The surface this antibody covers is a stretch of beta strands and adjoining loops, where charged side chains lie among small hydrophobic patches. It belongs to a fibronectin type-III domain of mouse receptor-type tyrosine-protein phosphatase delta.

The target sequence is: QPLNFKAEPESETSILLSWTPPRSDTIASYELVYRDGDQGEEQRITIEPGTSYRLQGLKPNSLYYFRLSARSPQGLGASTAEISARTMQS

The binder is an antibody Fv whose heavy-chain and light-chain variable domains start as: VH: QVQLVQSGAEVKKPGASVKVSCKASGYTFTNFAMHWVRQAPGQGLEWIGYISESSGGTYYNQKFKNRVTMTRDTSTSTAYMELSRLRSEDTAVYYCAREIPGTGKSSPRLDIWGQGTTLTVSS VL: DIQMTQSPSSLSASVGDRVTITCKASQSLRFFSINYLNWYQQKPGKAPKLLIYAASSLQSGVPSRFSGSGSGTDFTLTISPVQAEDFATYYCQQDYSVLGTFGAGTKLELK

Modelled complex:
């Protein structure tokens, strides 16, 4: 699983996610799952290999929850623990 | 219209190399990844690997890792697959296919395929 | 590696029949609510064509007589009613891992 997964509010509509890739030598993509609040539907995004992702198009002043998994030849690895961040107020 | 047009048929001897091209049109090339899949005569589909069109990052089926190289030229919207040290069992049709990444409730999938390039490897 | 087992390897049907094709994965293809399983149709001499993605979602332009179901490790493609143009080979494919593993295929033939 990715290490040191963090979410930082960046604007009223964006949150910057960052992580350290797992030690495995081959990560082809990441799968980000997030939701708006306790009752929001889960949304999923496939992310190219890297160490950060800017999630845009979010609602202002809203709490989001995130999990991240790496995709490899063995499949999707264990997801990170759930973390959260709130977008800034407009 | 979105399409992938592959280079023509190849005949090679064992030990040689082949480089197949796949030219994309009708979409923004760097927004997607390209997969390569082959099919030996009378057999099923076998995944070879993929390349990110934007970053050039690659991932190969371990079966082919030391013999396959995938590249792309973003200026011509063309992906390439080179297979070296050819054997008779490499005789197959080779396809390129575009991956649409998953978003929301959708999954990654190969929505557009090239017409195929026939490779014959014989002594 | 994830193994994909399709059954049957071939079957015969008449126009108008309901047919089902199964695909079993050696491990779950489910990540949260999404199943990473696609179905393709291939006619002789042609490239494969995407029919179903995410186990049950119909690709644009594909007739509604095709449907997909299942979750986790067990998946089904249903064609009802079979039309003359549906005689072809069908493949399932997992994209839960980056290997893009395909099943061995199921050939649907005219009875």

Residues are numbered sequentially along each chain, not by an antibody scheme. Every complex here is modeled, and every binding outcome is a prediction drawn from those models. Each design is built on, and compared with, the best one so far, called the working design.

If a variant with heavy-chain S106N and light-chain S97F were made, would it lose grip on the target? Yes, its grip is predicted to loosen. Serines in CDR-H3 and CDR-L3 give way to an amide and an aromatic ring. Neither this design nor the starting antibody can be placed reliably on the target, so contacts cannot explain the difference.

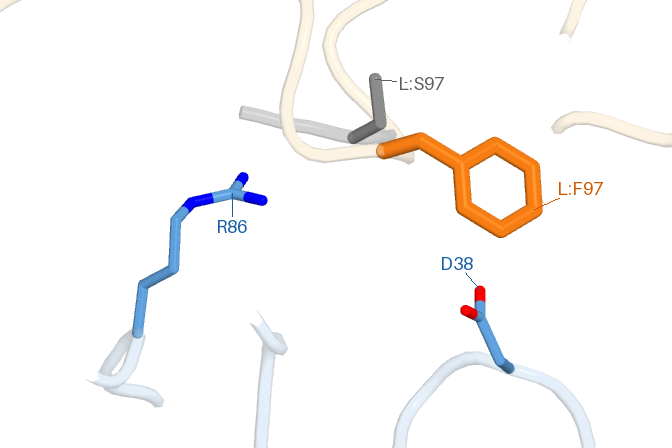
Light-chain S97F is shown near target D38 and R86, with the old binder laid onto the new pose, the old side chain gray, the new one orange and target residues blue. Only one of the repeated predictions is pictured each time, with dashes for its possible hydrogen bonds; the text goes by what most predictions agree on, which may be fewer bonds.

Should heavy-chain G104M and light-chain Y96M go into the affinity-maturation round? No; they seem to undermine modeled binding. Methionine replaces a flexible glycine in CDR-H3 and an aromatic residue in CDR-L3. Either loss could matter, but the binding position remains too uncertain to say.

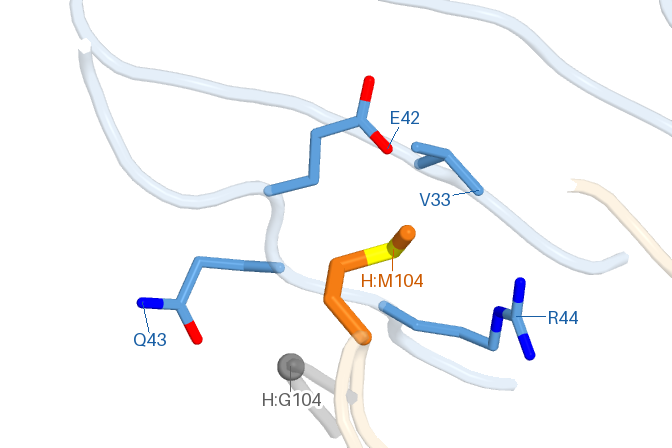
Heavy-chain G104M appears with target V33, E42, Q43 and R44, with the old binder overlaid on the new pose.

Judge the design with light-chain F31W, F32E and S97T: does binding drop? Yes, predicted binding drops. In CDR-L1 one ring grows and its neighbor becomes an acid, while CDR-L3 gains a methyl group. With no dependable complex before or after, the cause stays open.

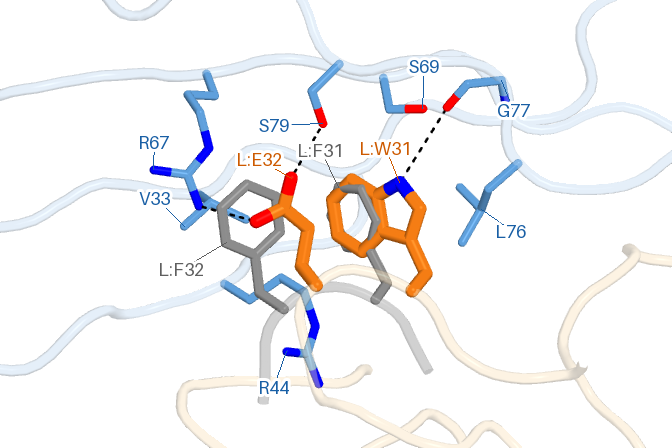
Light-chain F31W and F32E are drawn with target V33, R44, R67, S69, L76 and S79.

Can you tell whether heavy-chain G104R and S107G, with light-chain S97Y, improve affinity? No improvement is predicted; affinity falls. CDR-H3 gains a positive charge and has its glycine relocated, and CDR-L3 gains a bulky ring. Again there are no trustworthy contacts to interpret, and the starting antibody remains the working design.

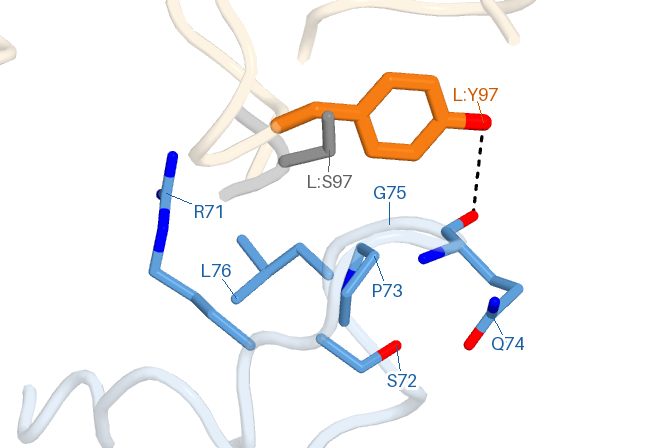
Light-chain S97Y is shown beside the target stretch from R71 to L76.

Do heavy-chain I100R and G102A make this antibody a better binder? Yes, a far better one by prediction. The antibody now settles into a defined position, with A102 of CDR-H3 lying against target R44, I45 and T46. Alanine adds a methyl group and restricts the backbone, which may steady the loop along this strand. Heavy-chain R100, in the same loop, makes no lasting target contact, though it could help indirectly. Both mutations enter the working design.

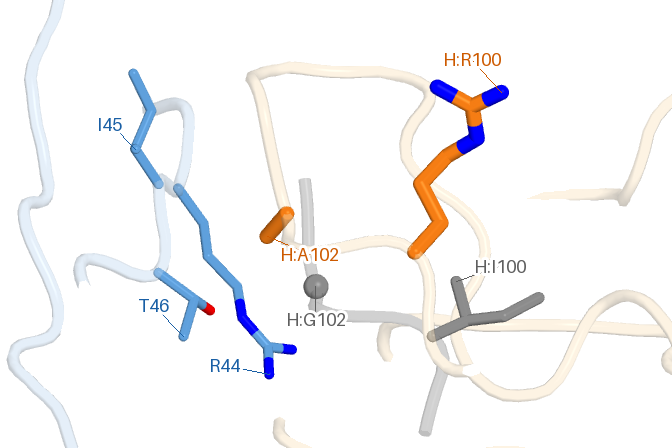
Heavy-chain G102A and I100R appear with target R44, I45 and T46.

Does pairing heavy-chain Y50L with light-chain F32N improve binding, or is it a liability? It is a severe predicted liability. Heavy-chain Y50 in CDR-H2 only grazes target A28, whereas light-chain F32 rests against target V33, R67 and S79. After the mutations, no reliable pose remains. A small polar asparagine is plausibly a poor substitute for a ring covering valine and the hydrocarbon part of arginine, although Y50L may contribute.

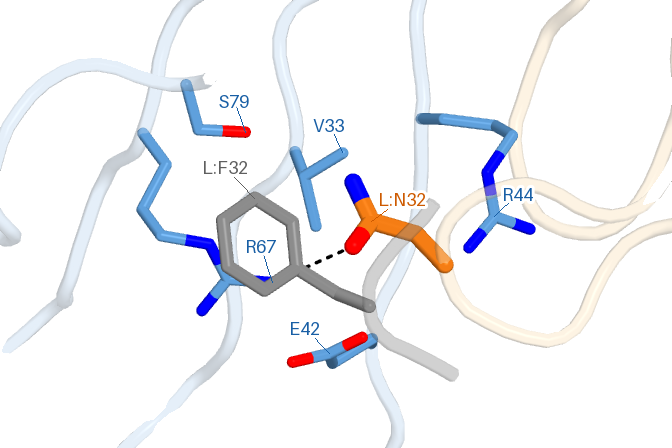
Light-chain F32N is drawn among target V33, E42, R44, R67 and S79.

If heavy-chain K105H and light-chain F31E were introduced, would the antibody lose grip? Yes, its computed grip loosens sharply. In the working design, K105 of CDR-H3 touches target Q43 and makes a backbone hydrogen bond with it, while light-chain F31 nestles against target V33, S69, L76 and S79. The new design has no clear placement. Putting a carboxylate on that partly hydrophobic patch is probably costly, but its effect cannot be separated from the histidine's.

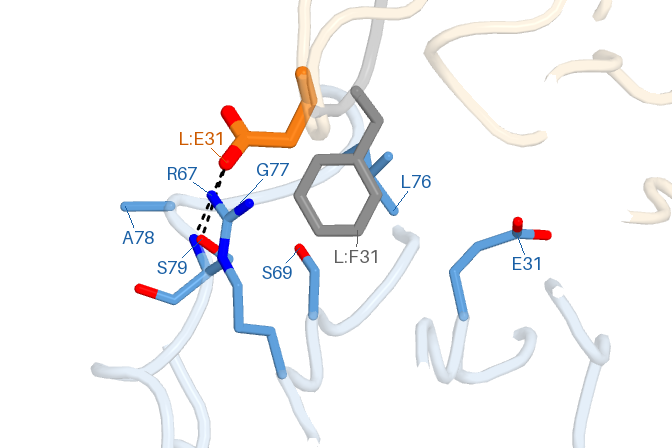
Light-chain F31E is shown with target E31, R67, S69, L76 and S79.

Should heavy-chain A102G, with light-chain I34R and V98F, go forward into affinity maturation? No; they are expected to undermine binding badly. The pose becomes uncertain, and each mutation offers a possible reason. Glycine removes the methyl group beside the target strand. I34 of CDR-L1 contacts target V33 and E42 through R44, so arginine there would bring a positive charge toward R44. V98 of CDR-L3 fits against target A28 and R71 through P73, bonding backbone to backbone with S72, and phenylalanine may be too large for that spot.

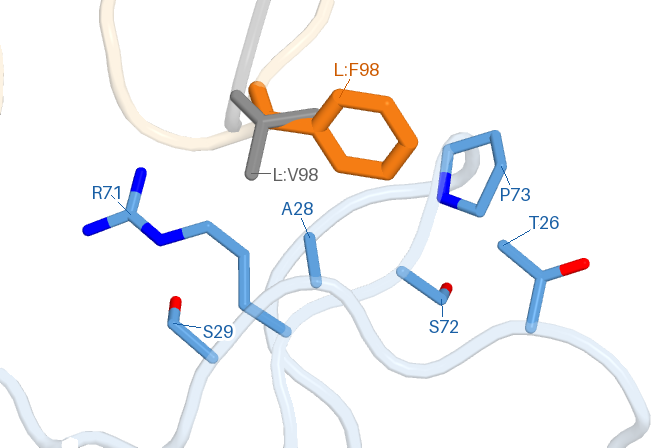
Light-chain V98F appears with target T26, A28, R71, S72 and P73.

Judge light-chain D95Q with V98L: does binding drop? Yes, it drops steeply in the prediction. Beforehand, D95 of CDR-L3 forms a salt bridge with target R44 and a backbone hydrogen bond with target R71; afterward, the contacts cannot be read with confidence. Glutamine removes the charge, while the longer leucine could disturb the backbone pairing with target S72. Both designs that enlarge light-chain V98 fare poorly, which suggests limited room without proving it.

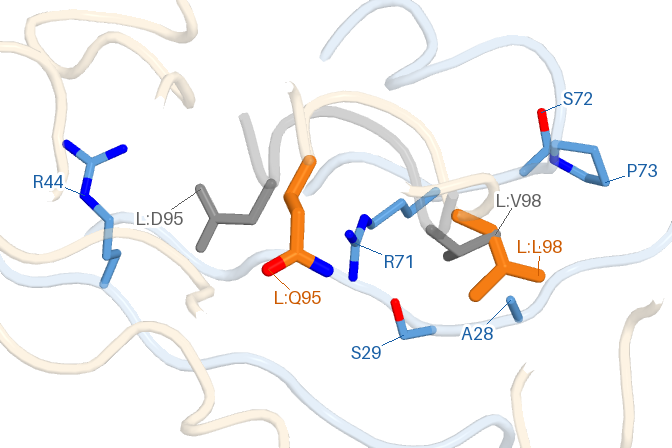
Light-chain V98L and D95Q are drawn with target A28, R44, R71, S72 and P73.

Would you say that heavy-chain A33G and R109Y, with light-chain I34V, improve affinity? Yes, predicted affinity improves. R109 of CDR-H3 touches target R44 and hydrogen-bonds to T46, but holds its positive charge near target R44 and R71. Tyrosine makes no steady target contact, so relief of repulsion is a reasonable inference. Light-chain V34 keeps only the contact with target R44, and position 33 of CDR-H1 has no stable contact either way.

Elsewhere, heavy-chain E99 gains a salt bridge with target R71, heavy-chain P101 meets target T46, and heavy-chain A102 gains a backbone hydrogen bond to that threonine. Heavy-chain E53 leaves target E48, giving up contact and a hydrogen bond but also ending a like-charge encounter. All three mutations are carried forward.

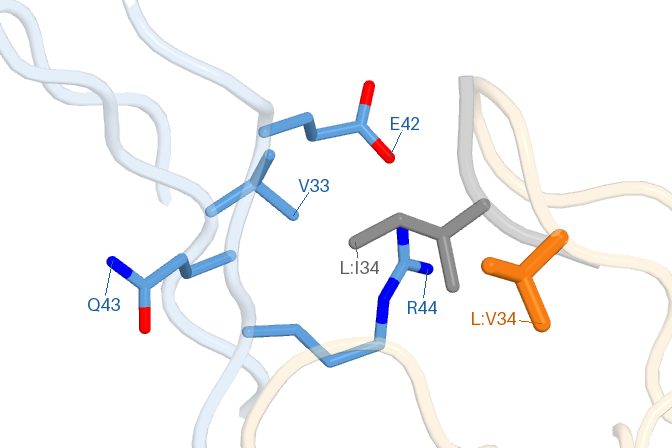
Light-chain I34V is shown beside target V33, E42, Q43 and R44.

Do heavy-chain S106P and P108R make a better binder? No, a much worse one is predicted. Both CDR-H3 residues are peripheral, with S106 brushing target R44 and P108 brushing target E31 and R71, yet the new design lacks a settled pose. Moving a proline may reshape the loop, and arginine may restore repulsion near the target's arginines.

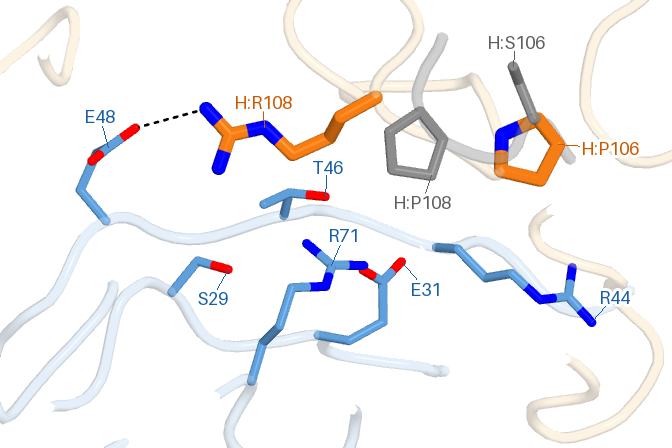
Heavy-chain P108R and S106P appear with target E31, R44, T46 and R71.

Do heavy-chain A102G and K105S, with light-chain V34S, improve binding, or are they a liability? They are a large liability in the model. In the working design, heavy-chain A102 and light-chain V34 both lean on target R44, and heavy-chain K105 now forms a salt bridge with target E41. Trimming all three removes nonpolar surface and a complementary charge, which may be why no convincing complex emerges.

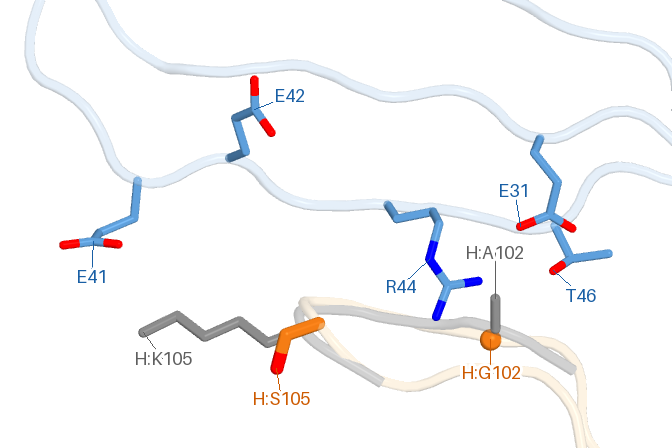
Heavy-chain A102G and K105S are drawn with target E41, E42, R44 and T46.

If heavy-chain P101L and G104E were combined with light-chain S33H, would the antibody lose grip? Yes, its grip is expected to loosen greatly. Heavy-chain P101 sits against target T46, heavy-chain G104 pairs its backbone with that of target R44, and S33 of CDR-L1 hydrogen-bonds to target E42. With the replacements, the placement is unreliable. Such close approaches may leave little space for larger side chains.

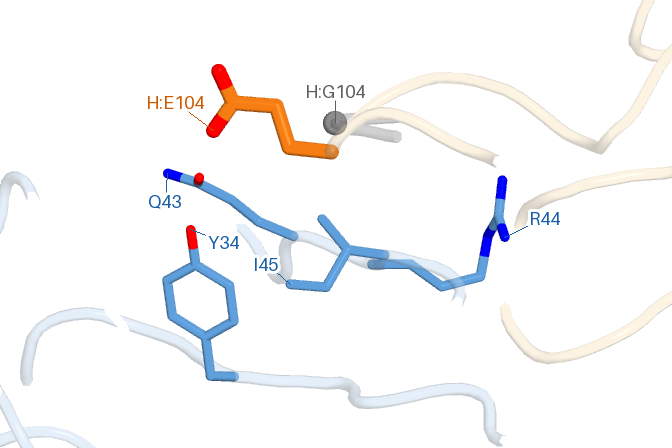
Heavy-chain G104E is shown with target Y34, Q43, R44 and I45.

Should heavy-chain A102G, with light-chain D95S and L99S, join the maturation round? No; together they seem to weaken modeled binding severely. The mutations remove the alanine's methyl group by target R44, the salt bridge that light-chain D95 now makes with target R71, and the CDR-L3 leucine resting on target P73. The resulting pose is too doubtful to show which loss matters.

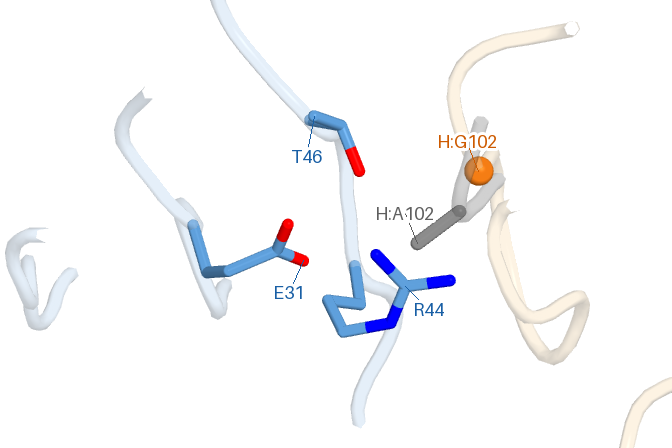
Heavy-chain A102G appears beside target E31, R44 and T46.

Judge heavy-chain S52A with light-chain D95S: does binding drop? No, predicted binding climbs. Light-chain S95 gives up the salt bridge with target R71 but keeps the backbone hydrogen bond, so an acid is dispensable here. Position 52 of CDR-H2 makes no persistent target contact as either residue. Heavy-chain G104 gains a backbone hydrogen bond to target R44, while light-chain F31 loses touch with target E31. These shifts do not clearly explain the gain, and both mutations join the working design.

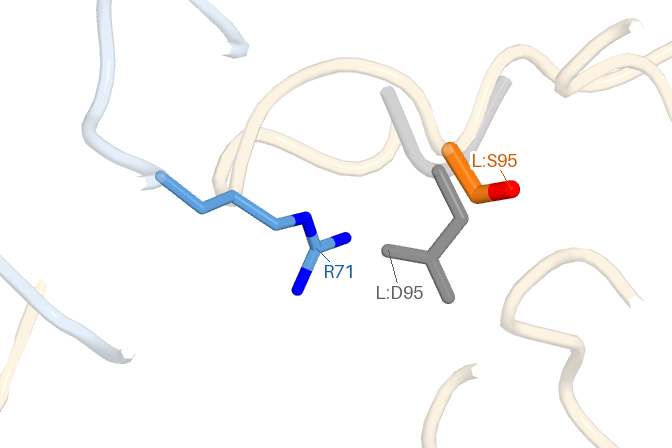
Light-chain D95S is drawn with target R71.

Can you say whether heavy-chain E53Q and A102G improve affinity? They do not; computed affinity falls a long way. In CDR-H2, E53 has no regular target contact and Q53 only skims target E48. Heavy-chain G102 keeps its backbone hydrogen bonding with target T46 but no longer presses on R44. Backbone hydrogen bonds from heavy-chain G104 and light-chain F31 to target R44, and from light-chain S33 to target E42, are also lost. New contacts with R44 from heavy-chain S106 and light-chain Y36 apparently do not compensate. The alanine's methyl group seems to help organize this region, though E53Q is not ruled out.

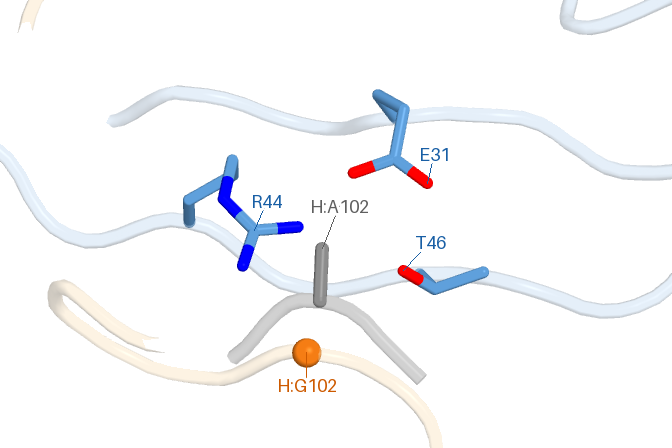
Heavy-chain A102G is shown with target E31, R44 and T46.

Do heavy-chain S54G and light-chain L99S make a better binder? No, it is predicted to be about the same. In CDR-H2, glycine replaces the serine's hydrogen bond to target E48 with a backbone one. Light-chain S99 trades nonpolar contact with target P73 for a hydrogen bond to its backbone. Other gains and losses appear to balance: heavy-chain Y59 meets target I27, for example, while light-chain V98 leaves target A28. The working design is kept.

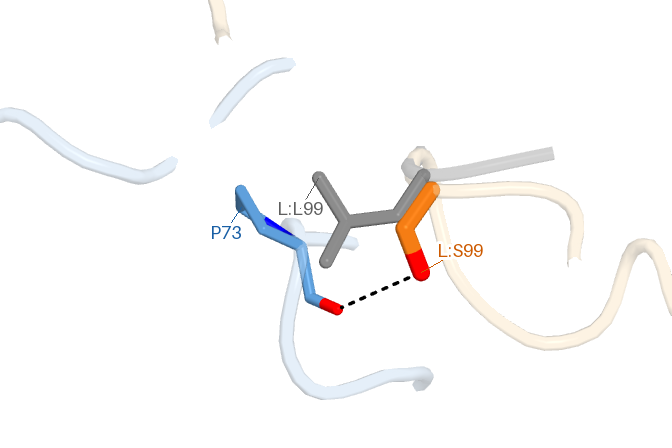
Light-chain L99S appears next to target P73.

Does combining heavy-chain P101L and A102G improve binding, or is it a liability? It is a major predicted liability. The proline and alanine lie along target T46 and R44, and without them the antibody has no dependable position. Both mutations free the backbone, so CDR-H3 may no longer hold the shape that matches this strand.

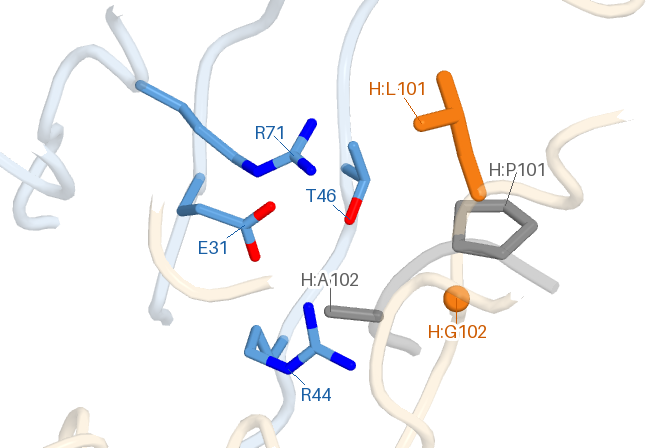
Heavy-chain A102G and P101L are drawn with target E31, R44, T46 and R71.

The best design overall carries heavy-chain A33G, S52A, I100R, G102A and R109Y, with light-chain I34V and D95S. It is predicted to bind far better than the starting antibody, and its interface is modeled with confidence.

Its sequence is: VH: QVQLVQSGAEVKKPGASVKVSCKASGYTFTNFGMHWVRQAPGQGLEWIGYIAESSGGTYYNQKFKNRVTMTRDTSTSTAYMELSRLRSEDTAVYYCARERPATGKSSPYLDIWGQGTTLTVSS VL: DIQMTQSPSSLSASVGDRVTITCKASQSLRFFSVNYLNWYQQKPGKAPKLLIYAASSLQSGVPSRFSGSGSGTDFTLTISPVQAEDFATYYCQQSYSVLGTFGAGTKLELK

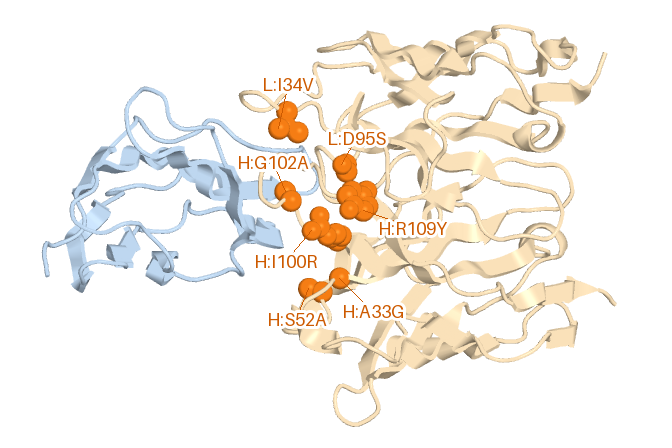
The whole final complex is shown with the target pale blue, the binder pale orange and the side chains that differ from the start as orange spheres.

Against this target, the predictions favor a CDR-H3 of compact residues lying along target R44 to T46. Heavy-chain P101, A102 and G104 supply close packing and backbone hydrogen bonds, flanked by an acid at heavy-chain 99 for target R71 and a base at heavy-chain 105 for target E41. In CDR-L1 they favor aromatic rings at 31 and 32 over the patch around target V33, a small hydrogen-bonding residue at 33, a modest hydrophobic one at 34, and Y36 reaching target E31 and R44. CDR-L3 follows target R71 to L76, with light-chain Y96 and V98 pairing backbone to backbone, while light-chain 95 and 99 can accept serine.

Because the mutations come in groups, rules for single positions remain inferences. The most consistent is to avoid glycine at heavy-chain 102, since every design that restores it is predicted to bind far worse. The predictions also disfavor polar or acidic replacements for the CDR-L1 phenylalanines, extra bulk at light-chain 98 or heavy-chain 101 and 104, and positive charge at heavy-chain 108 or 109, close to target R44 and R71.